# Reading a minibinder interface on a ThiamineS protein

The target is a ThiamineS protein from Pseudomonadota, possibly a single domain of it. Its binding site spans a largely hydrophobic strand surface, nearby loops and a short helix, with arginines at the edges.

Target sequence: MRKKGNSMQQLTVIVPPSIRPYVGGQSRITVEAQTVREALGAMSAKSAQLKEHLFDTKGEINRFVRIFVNGRPVPLGSRGDEAVENGAEIAVVLALAGG

Starting binder, 84 residues: MDMLEILLLVVRAFSGDSEYEDKVEELARRLKRNPDDTATEEELRRLVREIAEDIEKKSGNGPEDVAPLFSAFNEFVAEIRESQ

Structure prediction before any mutation:
């Protein structure tokens, strides 16, 4: 089952200072994920407040959250569903004042 | 990747202007070397505001949200202050 074509990969989220309190003060978080959406979901899994900053009420990435994968900008309006390479660094920029 | 590099990525993504990016980089690196330099911090803040205003003027087909520029600047400042 897991041997057939499945591989677990790890992505690193670079956590900006403003949201570090939601993740125990960590500046970098490694998660098992295939996509940006999955990585942000994993990072926010235990904080409803962080989840509301990152995702709208429909579960889509908030359109004012800016994301870079290994320095490449993710287009505005992206659902974050594209596969990213193993070991990628995901940078997140968001305003604290709003979800 | 650190908050300085992220600030530069945001400036590039929003402005597409290498001279803006170079100027931001110079001021940001100066501030990182001397985090207590409030004059440089203010100069960098003014530059970020100038970039945001320029982008808003060039946005002719709809609203453009420049908040991420200010957020990236604020995160960079927060990071260098956490390092002290």
């Amino acid at each position: 089952m897991r041997k057939k074509g499945n591989s677990m990969q790890q992505l690193t989220v670079i956590v900006p200072p403003s949201i570090r309190p939601y993740v125990g003060g960590q500046s970098r978080i490694t998660v098992e994920a295939q996509t940006v959406r999955e990585a942000l979901g994993a990072m926010s899994a235990k904080s409803a407040q962080l989840k509301e900053h990152l995702f709208d009420t429909k579960g889509e990435i908030n359109r004012f959250v800016r994301i870079f994968v290994n320095g490449r900008p993710v287009p505005l309006g992206s659902r974050g569903d594209e596969a990213v390479e193993n070991g990628a660094e995901i940078a997140v920029v968001l305003a604290l004042a709003g979800g | 990747m650190d908050m300085l590099e992220i600030l530069l990525l945001v400036v590039r993504a929003f402005s597409g202007d290498s001279e803006y990016e170079d100027k931001v980089e110079e001021l940001a690196r100066r501030l990182k070397r001397n985090p207590d330099d409030t004059a440089t911090e203010e100069e960098l803040r003014r530059l970020v505001r100038e970039i945001a205003e320029d982008i808003e003027k060039k946005s002719g087909n709809g609203p453009e949200d420049v908040a991420p520029l200010f957020s990236a600047f604020n995160e960079f400042v927060a990071e260098i202050r956490e390092s002290q």

All structures and outcomes here are computed, and none has been tested by experiment. Target residues are always labelled as such; all others belong to the binder.

The starting design is the first lead. Its helix 1 lies against target Ile14, Phe68 and Ala91, while helix 4 runs from target Arg66 to target Pro17, Ser18 and Arg20. Each mutant is built from the current lead and compared with it.

## Helix 1 and the contact with target Ser18

What does Leu9→Arg/Ala78→Glu do?

Result: It is predicted to destabilize the complex greatly. Arg9 keeps leucine's contacts with target Phe68 and Gly71, adding a hydrogen bond to the glycine backbone, and Glu78 still meets target Pro17. However, Ile6 loses target Ile14 and Ala13 loses target Phe68. Charges may suit these nonpolar patches poorly.

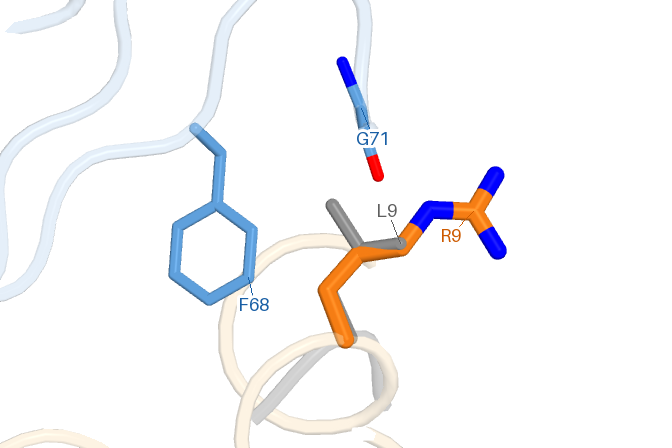
Leu9→Arg beside target Phe68 and Gly71, with the old side chain gray, the new one orange and target residues blue. Each close-up shows one of several predicted models, with close polar atoms joined by dashes; the text follows the consensus of the predictions, so the two can differ.

How does Asp65→Glu/Glu75→Ser fare?

Result: The predicted effect is strongly negative. Asp65 had no steady contact, but Glu75 lay against target Pro16 and Pro17 and hydrogen-bonded to the side chain and backbone of target Ser18. The mutant cannot be placed reliably, so its contacts are unknown.

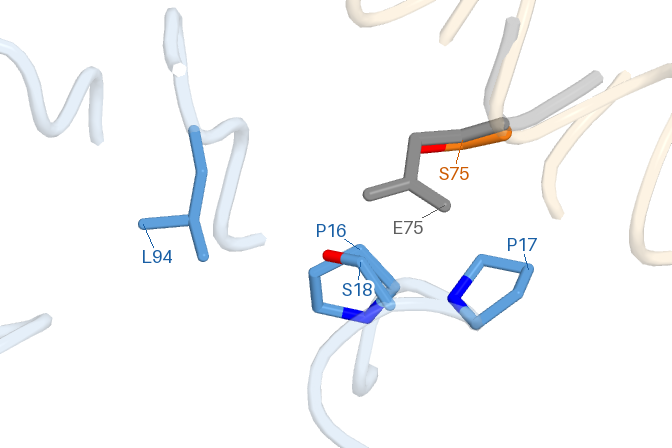
Glu75→Ser near target Pro16, Pro17 and Ser18.

What about Ile6→Thr/Glu75→Gly?

Result: Binding is predicted to weaken sharply, and no trustworthy arrangement emerges. Threonine offers less nonpolar surface where Ile6 met target Ile14 and Ala91, and glycine has no side chain for target Ser18. Either could matter.

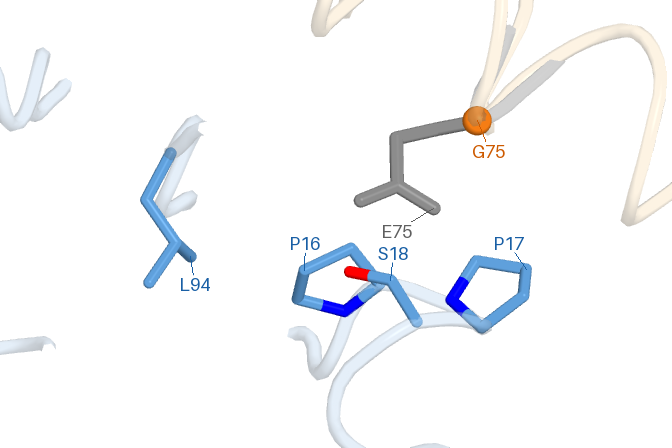
Glu75→Gly, overlaid on the lead's pose, near target Pro17 and Ser18.

How does Met3→Phe/Phe14→Tyr compare?

Result: The predicted effect is negative. Phe3 extends methionine's contacts with target Pro16 and Pro17 to target Ile14 and Val15, while Tyr14 stays against target Arg66 and adds a hydrogen bond. These gains do not explain the decline.

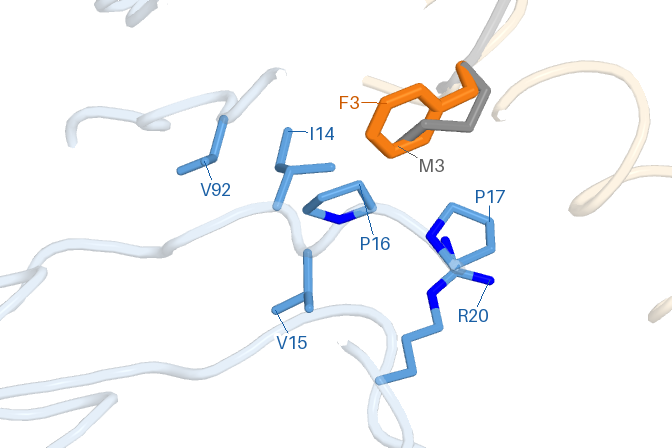
Met3→Phe beside target Ile14, Val15, Pro16 and Pro17.

What follows from Glu75→Asn/Glu82→Gln?

Result: The pair is predicted to weaken binding greatly. Asn75 retains only target Pro17, and Gln82 replaces a salt bridge to target Arg20 with a hydrogen bond. This suggests that the target's short helix prefers acidic partners.

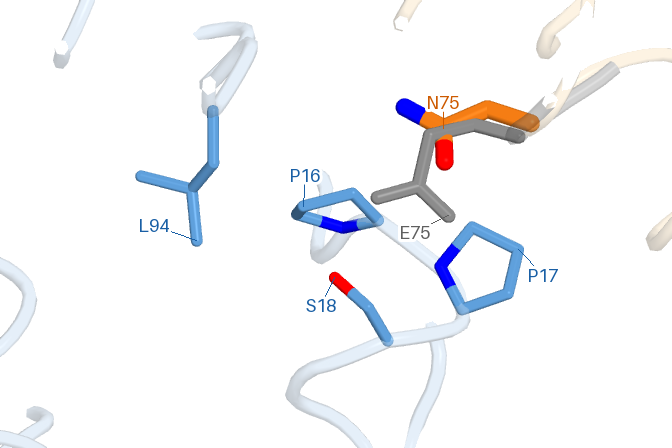
Glu75→Asn near target Pro16, Pro17 and Ser18.

And Pro68→Gly/Glu75→Arg?

Result: This is predicted to destabilize the complex severely, leaving its geometry uncertain. Glycine removes the ring that touched target Arg66, and arginine reverses the charge facing the start of the target's helix, where a negative group is generally welcome.

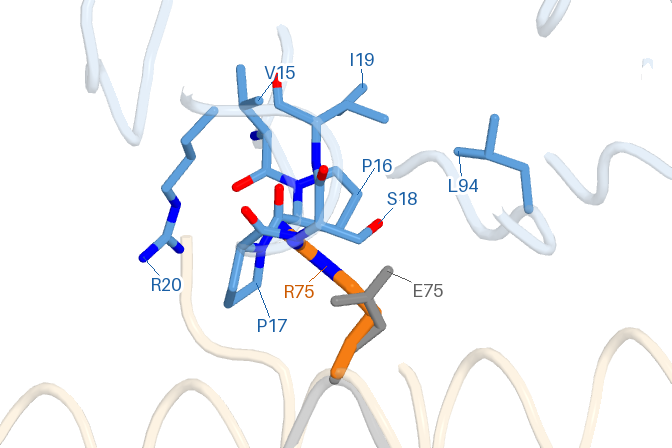
Glu75→Arg, overlaid on the lead's pose, near target Pro17, Ser18 and Arg20.

## The early turns of helices 1 and 4

What does Glu64→Gln/Pro68→Leu do?

Result: It is predicted to strengthen binding and becomes the current lead. Leu68 keeps proline's contact with target Arg66 and also reaches target Val93 and Ala95. Position 64, previously without a steady partner, only grazes the target. Asp65 gains a salt bridge to target Arg66, although Ala13 loses target Phe68. Fuller hydrophobic packing is a plausible cause, but neither substitution is tested alone.

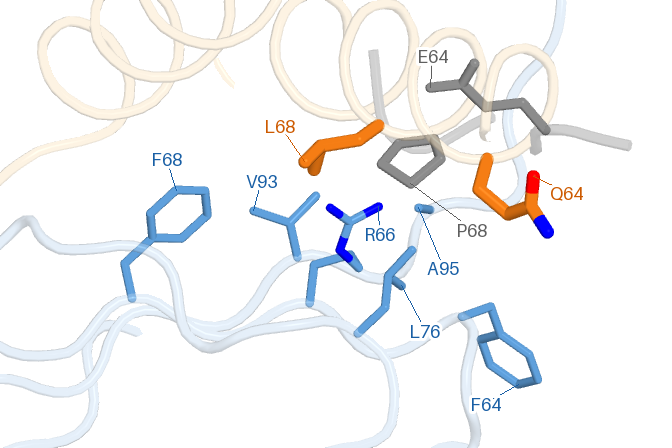
Glu64→Gln/Pro68→Leu near target Phe64, Arg66, Val93 and Ala95.

How does Met3→Gln/Ala67→Pro fare?

Result: The pair is predicted to stabilize the complex, and both substitutions carry forward. Gln3 meets target Pro16 and Pro17 as methionine did, Pro67 touches target Ala95 less than alanine did, and Ala13 regains target Phe68. These small changes offer no clear explanation. In this new lead, Gln64 rests on target Phe64, and Leu68 on target Val93 and Leu94.

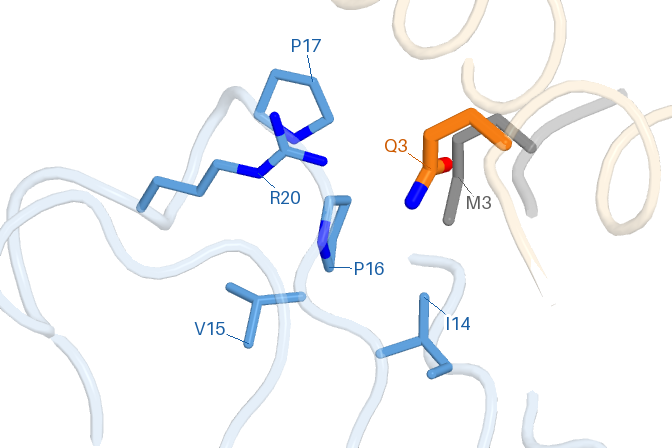
Met3→Gln beside target Pro16 and Pro17.

What happens with Ile6→Val/Val10→Phe?

Result: Binding is predicted to weaken. The shorter Val6 keeps target Ala91 but loses target Ile14, while Phe10 spreads beyond target Phe68 to target Arg66 and Val93. Lost packing at position 6 or excess bulk at position 10 could be responsible.

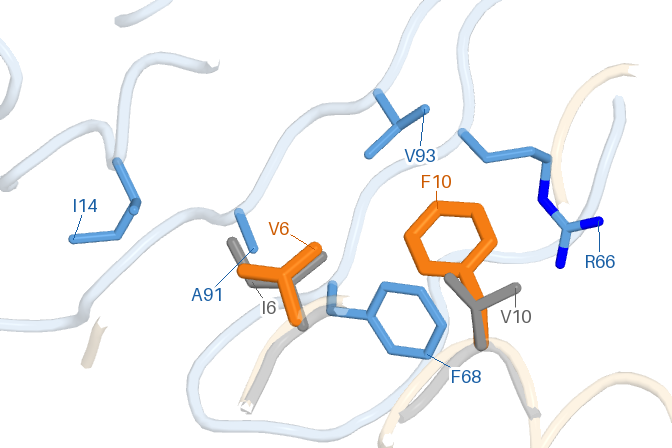
Ile6→Val/Val10→Phe against target Ile14, Phe68, Ala91 and Val93.

## Around the target's proline pair and Val93

How does Phe14→Tyr/Glu75→Asp compare?

Result: The predicted effect is about neutral, and the current lead stays. Asp75 keeps target Pro17 but loses the hydrogen bonds to target Ser18. Tyr14 hydrogen-bonds to target Arg66 and touches target Phe68, while Phe70 gains target Ala97 and Gly98. These additions may compensate, or the retained charge may suffice.

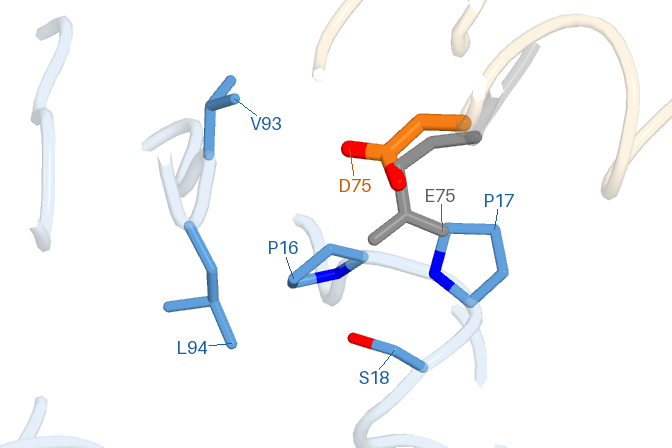
Glu75→Asp near target Pro16, Pro17 and Ser18.

What follows from Gln3→Ser/Gln64→Pro?

Result: It is predicted to weaken binding substantially. Ser3 keeps target Pro17 but loses target Pro16, and Pro64 scarcely reaches target Phe64. The binder shifts, and Met1 loses its backbone hydrogen bonds to target Arg28 and Glu89. New contacts from Asp2 apparently cannot make up the difference.

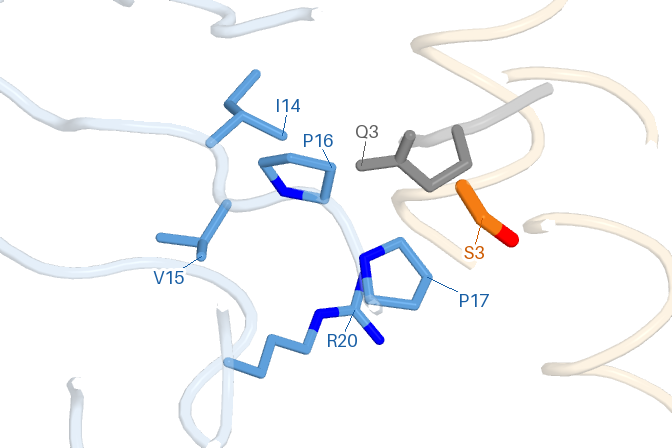
Gln3→Ser beside target Pro16 and Pro17.

What does Leu68→Val/Glu75→Tyr do?

Result: A large negative effect is predicted. Val68 trades target Leu94 for target Arg66 and Ala95. Tyr75 still hydrogen-bonds to target Ser18 and adds a bond to the backbone of target Leu94, but the binder moves and helix 1 loses contacts. Hydrogen bonding at position 75 may not be enough.

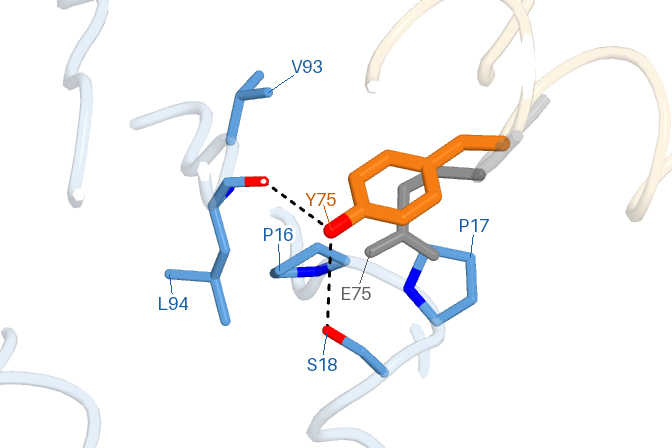
Glu75→Tyr near target Pro17, Ser18 and Leu94.

How does Leu68→Phe/Glu79→Trp fare?

Result: The pair is predicted to destabilize the complex markedly. Phe68 covers more surface than leucine, adding target Phe64 through Arg66 and target Ala95, but Trp79 gives up the salt bridge to target Arg20 and finds no steady partner. The missing bridge or crowding by Phe68 could account for this.

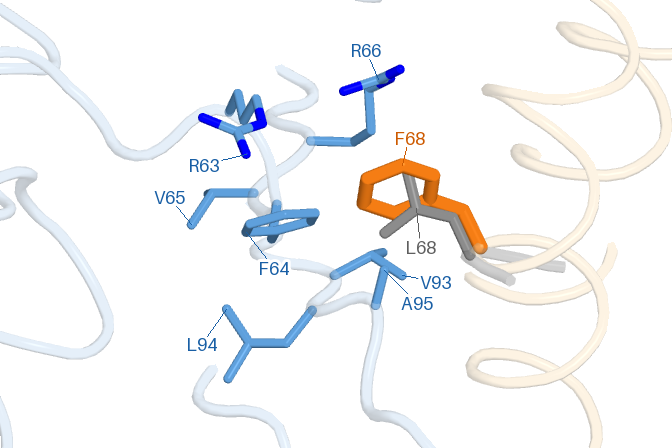
Leu68→Phe among target Phe64, Arg66, Val93 and Leu94.

What about Pro67→Glu/Glu75→Gln?

Result: The predicted effect is strongly negative. Glu67 makes fuller contact with target Ala95. Gln75 hydrogen-bonds to the backbone of target Val92 and Leu94 instead of target Ser18, and Leu9 loses target Phe68. Since glutamine nearly matches glutamate in shape, charge may be what counts, though Glu67 could contribute.

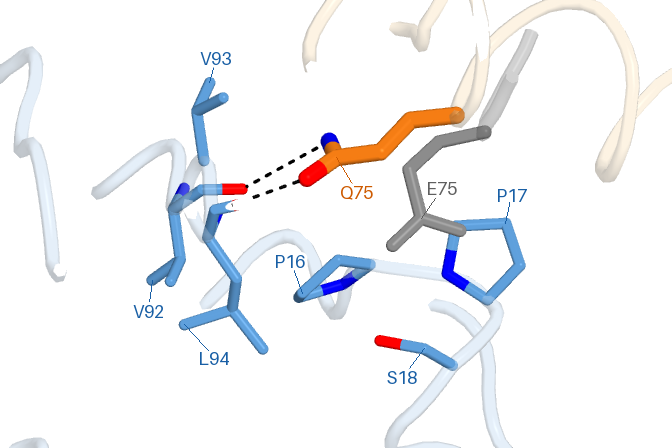
Glu75→Gln near target Ser18, Val92 and Leu94.

And Gln64→Ile/Leu68→Met?

Result: Predicted binding is essentially unchanged, so the current lead remains. Ile64 meets target Phe64 as glutamine did. Met68 keeps target Val93 and Leu94 and adds target Phe64 through Arg66. A flexible nonpolar chain seems acceptable here.

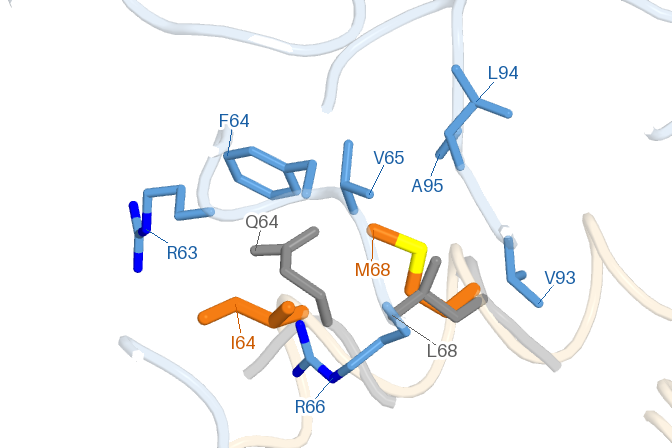
Gln64→Ile/Leu68→Met near target Phe64, Arg66, Val93 and Leu94.

## The binder's N-terminus and the charged edges

What happens with Met1→Gln/Leu9→Ile?

Result: It is predicted to destabilize the complex. Ile9 preserves the contacts with target Phe68 and Gly71. Gln1, however, loses methionine's packing against target Glu89 and Ala91 along with its backbone hydrogen bonds. The released terminus seems the likelier cause, even though Asp2 gains a salt bridge to target Arg28.

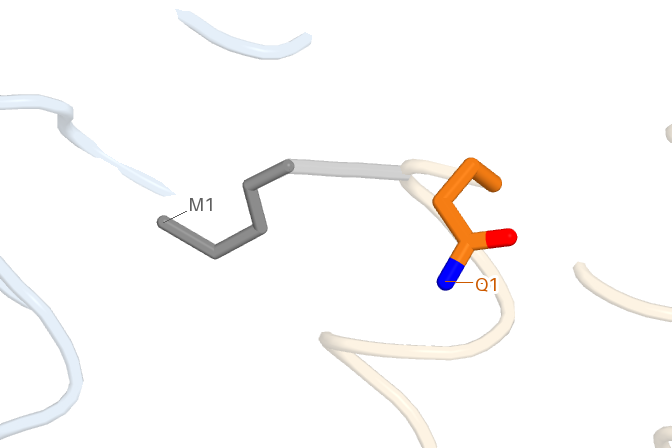
Met1→Gln, with the old binder overlaid on the new pose and no target residue near enough to draw.

How does Asp65→Val/Glu79→Lys compare?

Result: Binding is predicted to weaken drastically, with no dependable placement of the binder. The original acids formed salt bridges to target Arg66 and Arg20, respectively. Valine cannot form one, and lysine probably repels arginine.

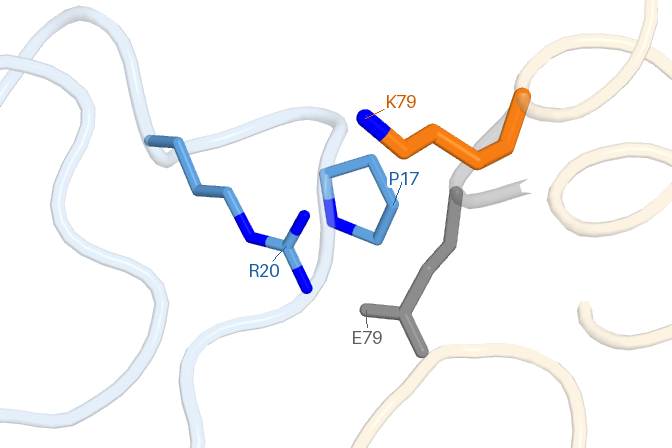
Glu79→Lys near target Pro17 and Arg20.

What does Asp65→Glu/Ala72→Val do?

Result: It is predicted to destabilize the complex greatly. Glu65 keeps the bridge to target Arg66, and Val72 rests on target Val93, which alanine only brushed. Yet Gln3 loses target Pro16 and Pro17, and Ile6 loses target Ile14. The added bulk may lever helix 1 away.

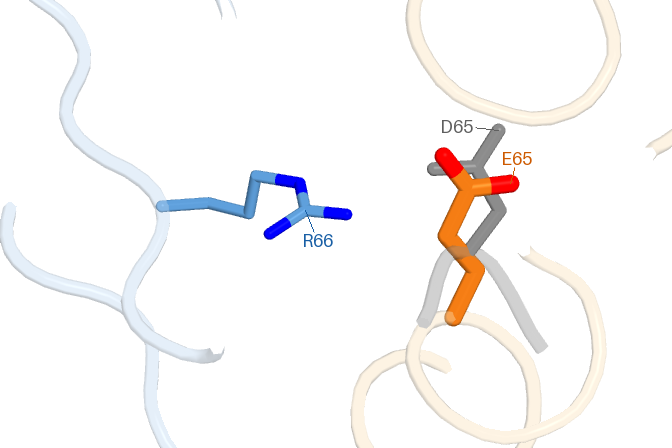
Asp65→Glu beside target Arg66.

How does Gln3→Thr/Phe14→Gln fare?

Result: The predicted effect is negative. Thr3 loses target Pro16 and only skims target Pro17, while Gln14 gives up phenylalanine's contact with target Arg66. Ile6 also leaves target Ile14, suggesting a looser fit along helix 1.

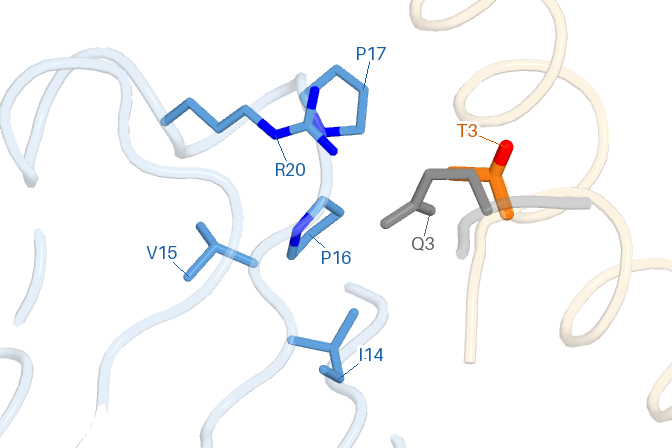
Gln3→Thr beside target Ile14, Pro16 and Pro17.

## What the target wants

The best design by prediction carries Met3→Gln/Glu64→Gln/Ala67→Pro/Pro68→Leu.

Final sequence: MDQLEILLLVVRAFSGDSEYEDKVEELARRLKRNPDDTATEEELRRLVREIAEDIEKKSGNGPQDVPLLFSAFNEFVAEIRESQ

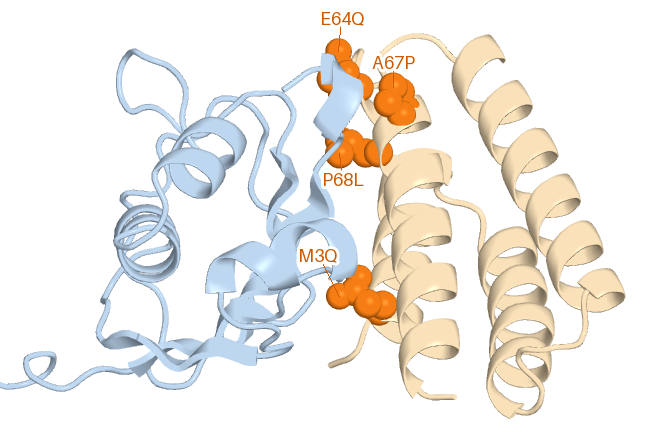
The final complex, with the target pale blue, the binder pale orange and side chains changed from the start as orange spheres.

The predictions favor a nonpolar center of moderately sized side chains: Ile6 on target Ile14 and Ala91; Leu9, Val10 and Ala13 on target Phe68; and leucine or methionine at position 68 on target Val93 and Leu94. They also favor keeping Met1 against target Glu89 and Ala91, Gln3 across the target's proline pair, and an aromatic residue at position 14 beside target Arg66.

At the edges they favor acids: Asp65 for target Arg66, Glu79 and Glu82 for target Arg20, and Glu75 for target Ser18. Aspartate, alongside Tyr14, is the only tested replacement for Glu75 without a large predicted loss.

Because every mutant pairs two substitutions, these preferences remain inferences. Taken together, the predictions argue against removing or reversing those negative charges, putting charge on nonpolar patches, and adding bulk that gains local contacts while loosening helix 1.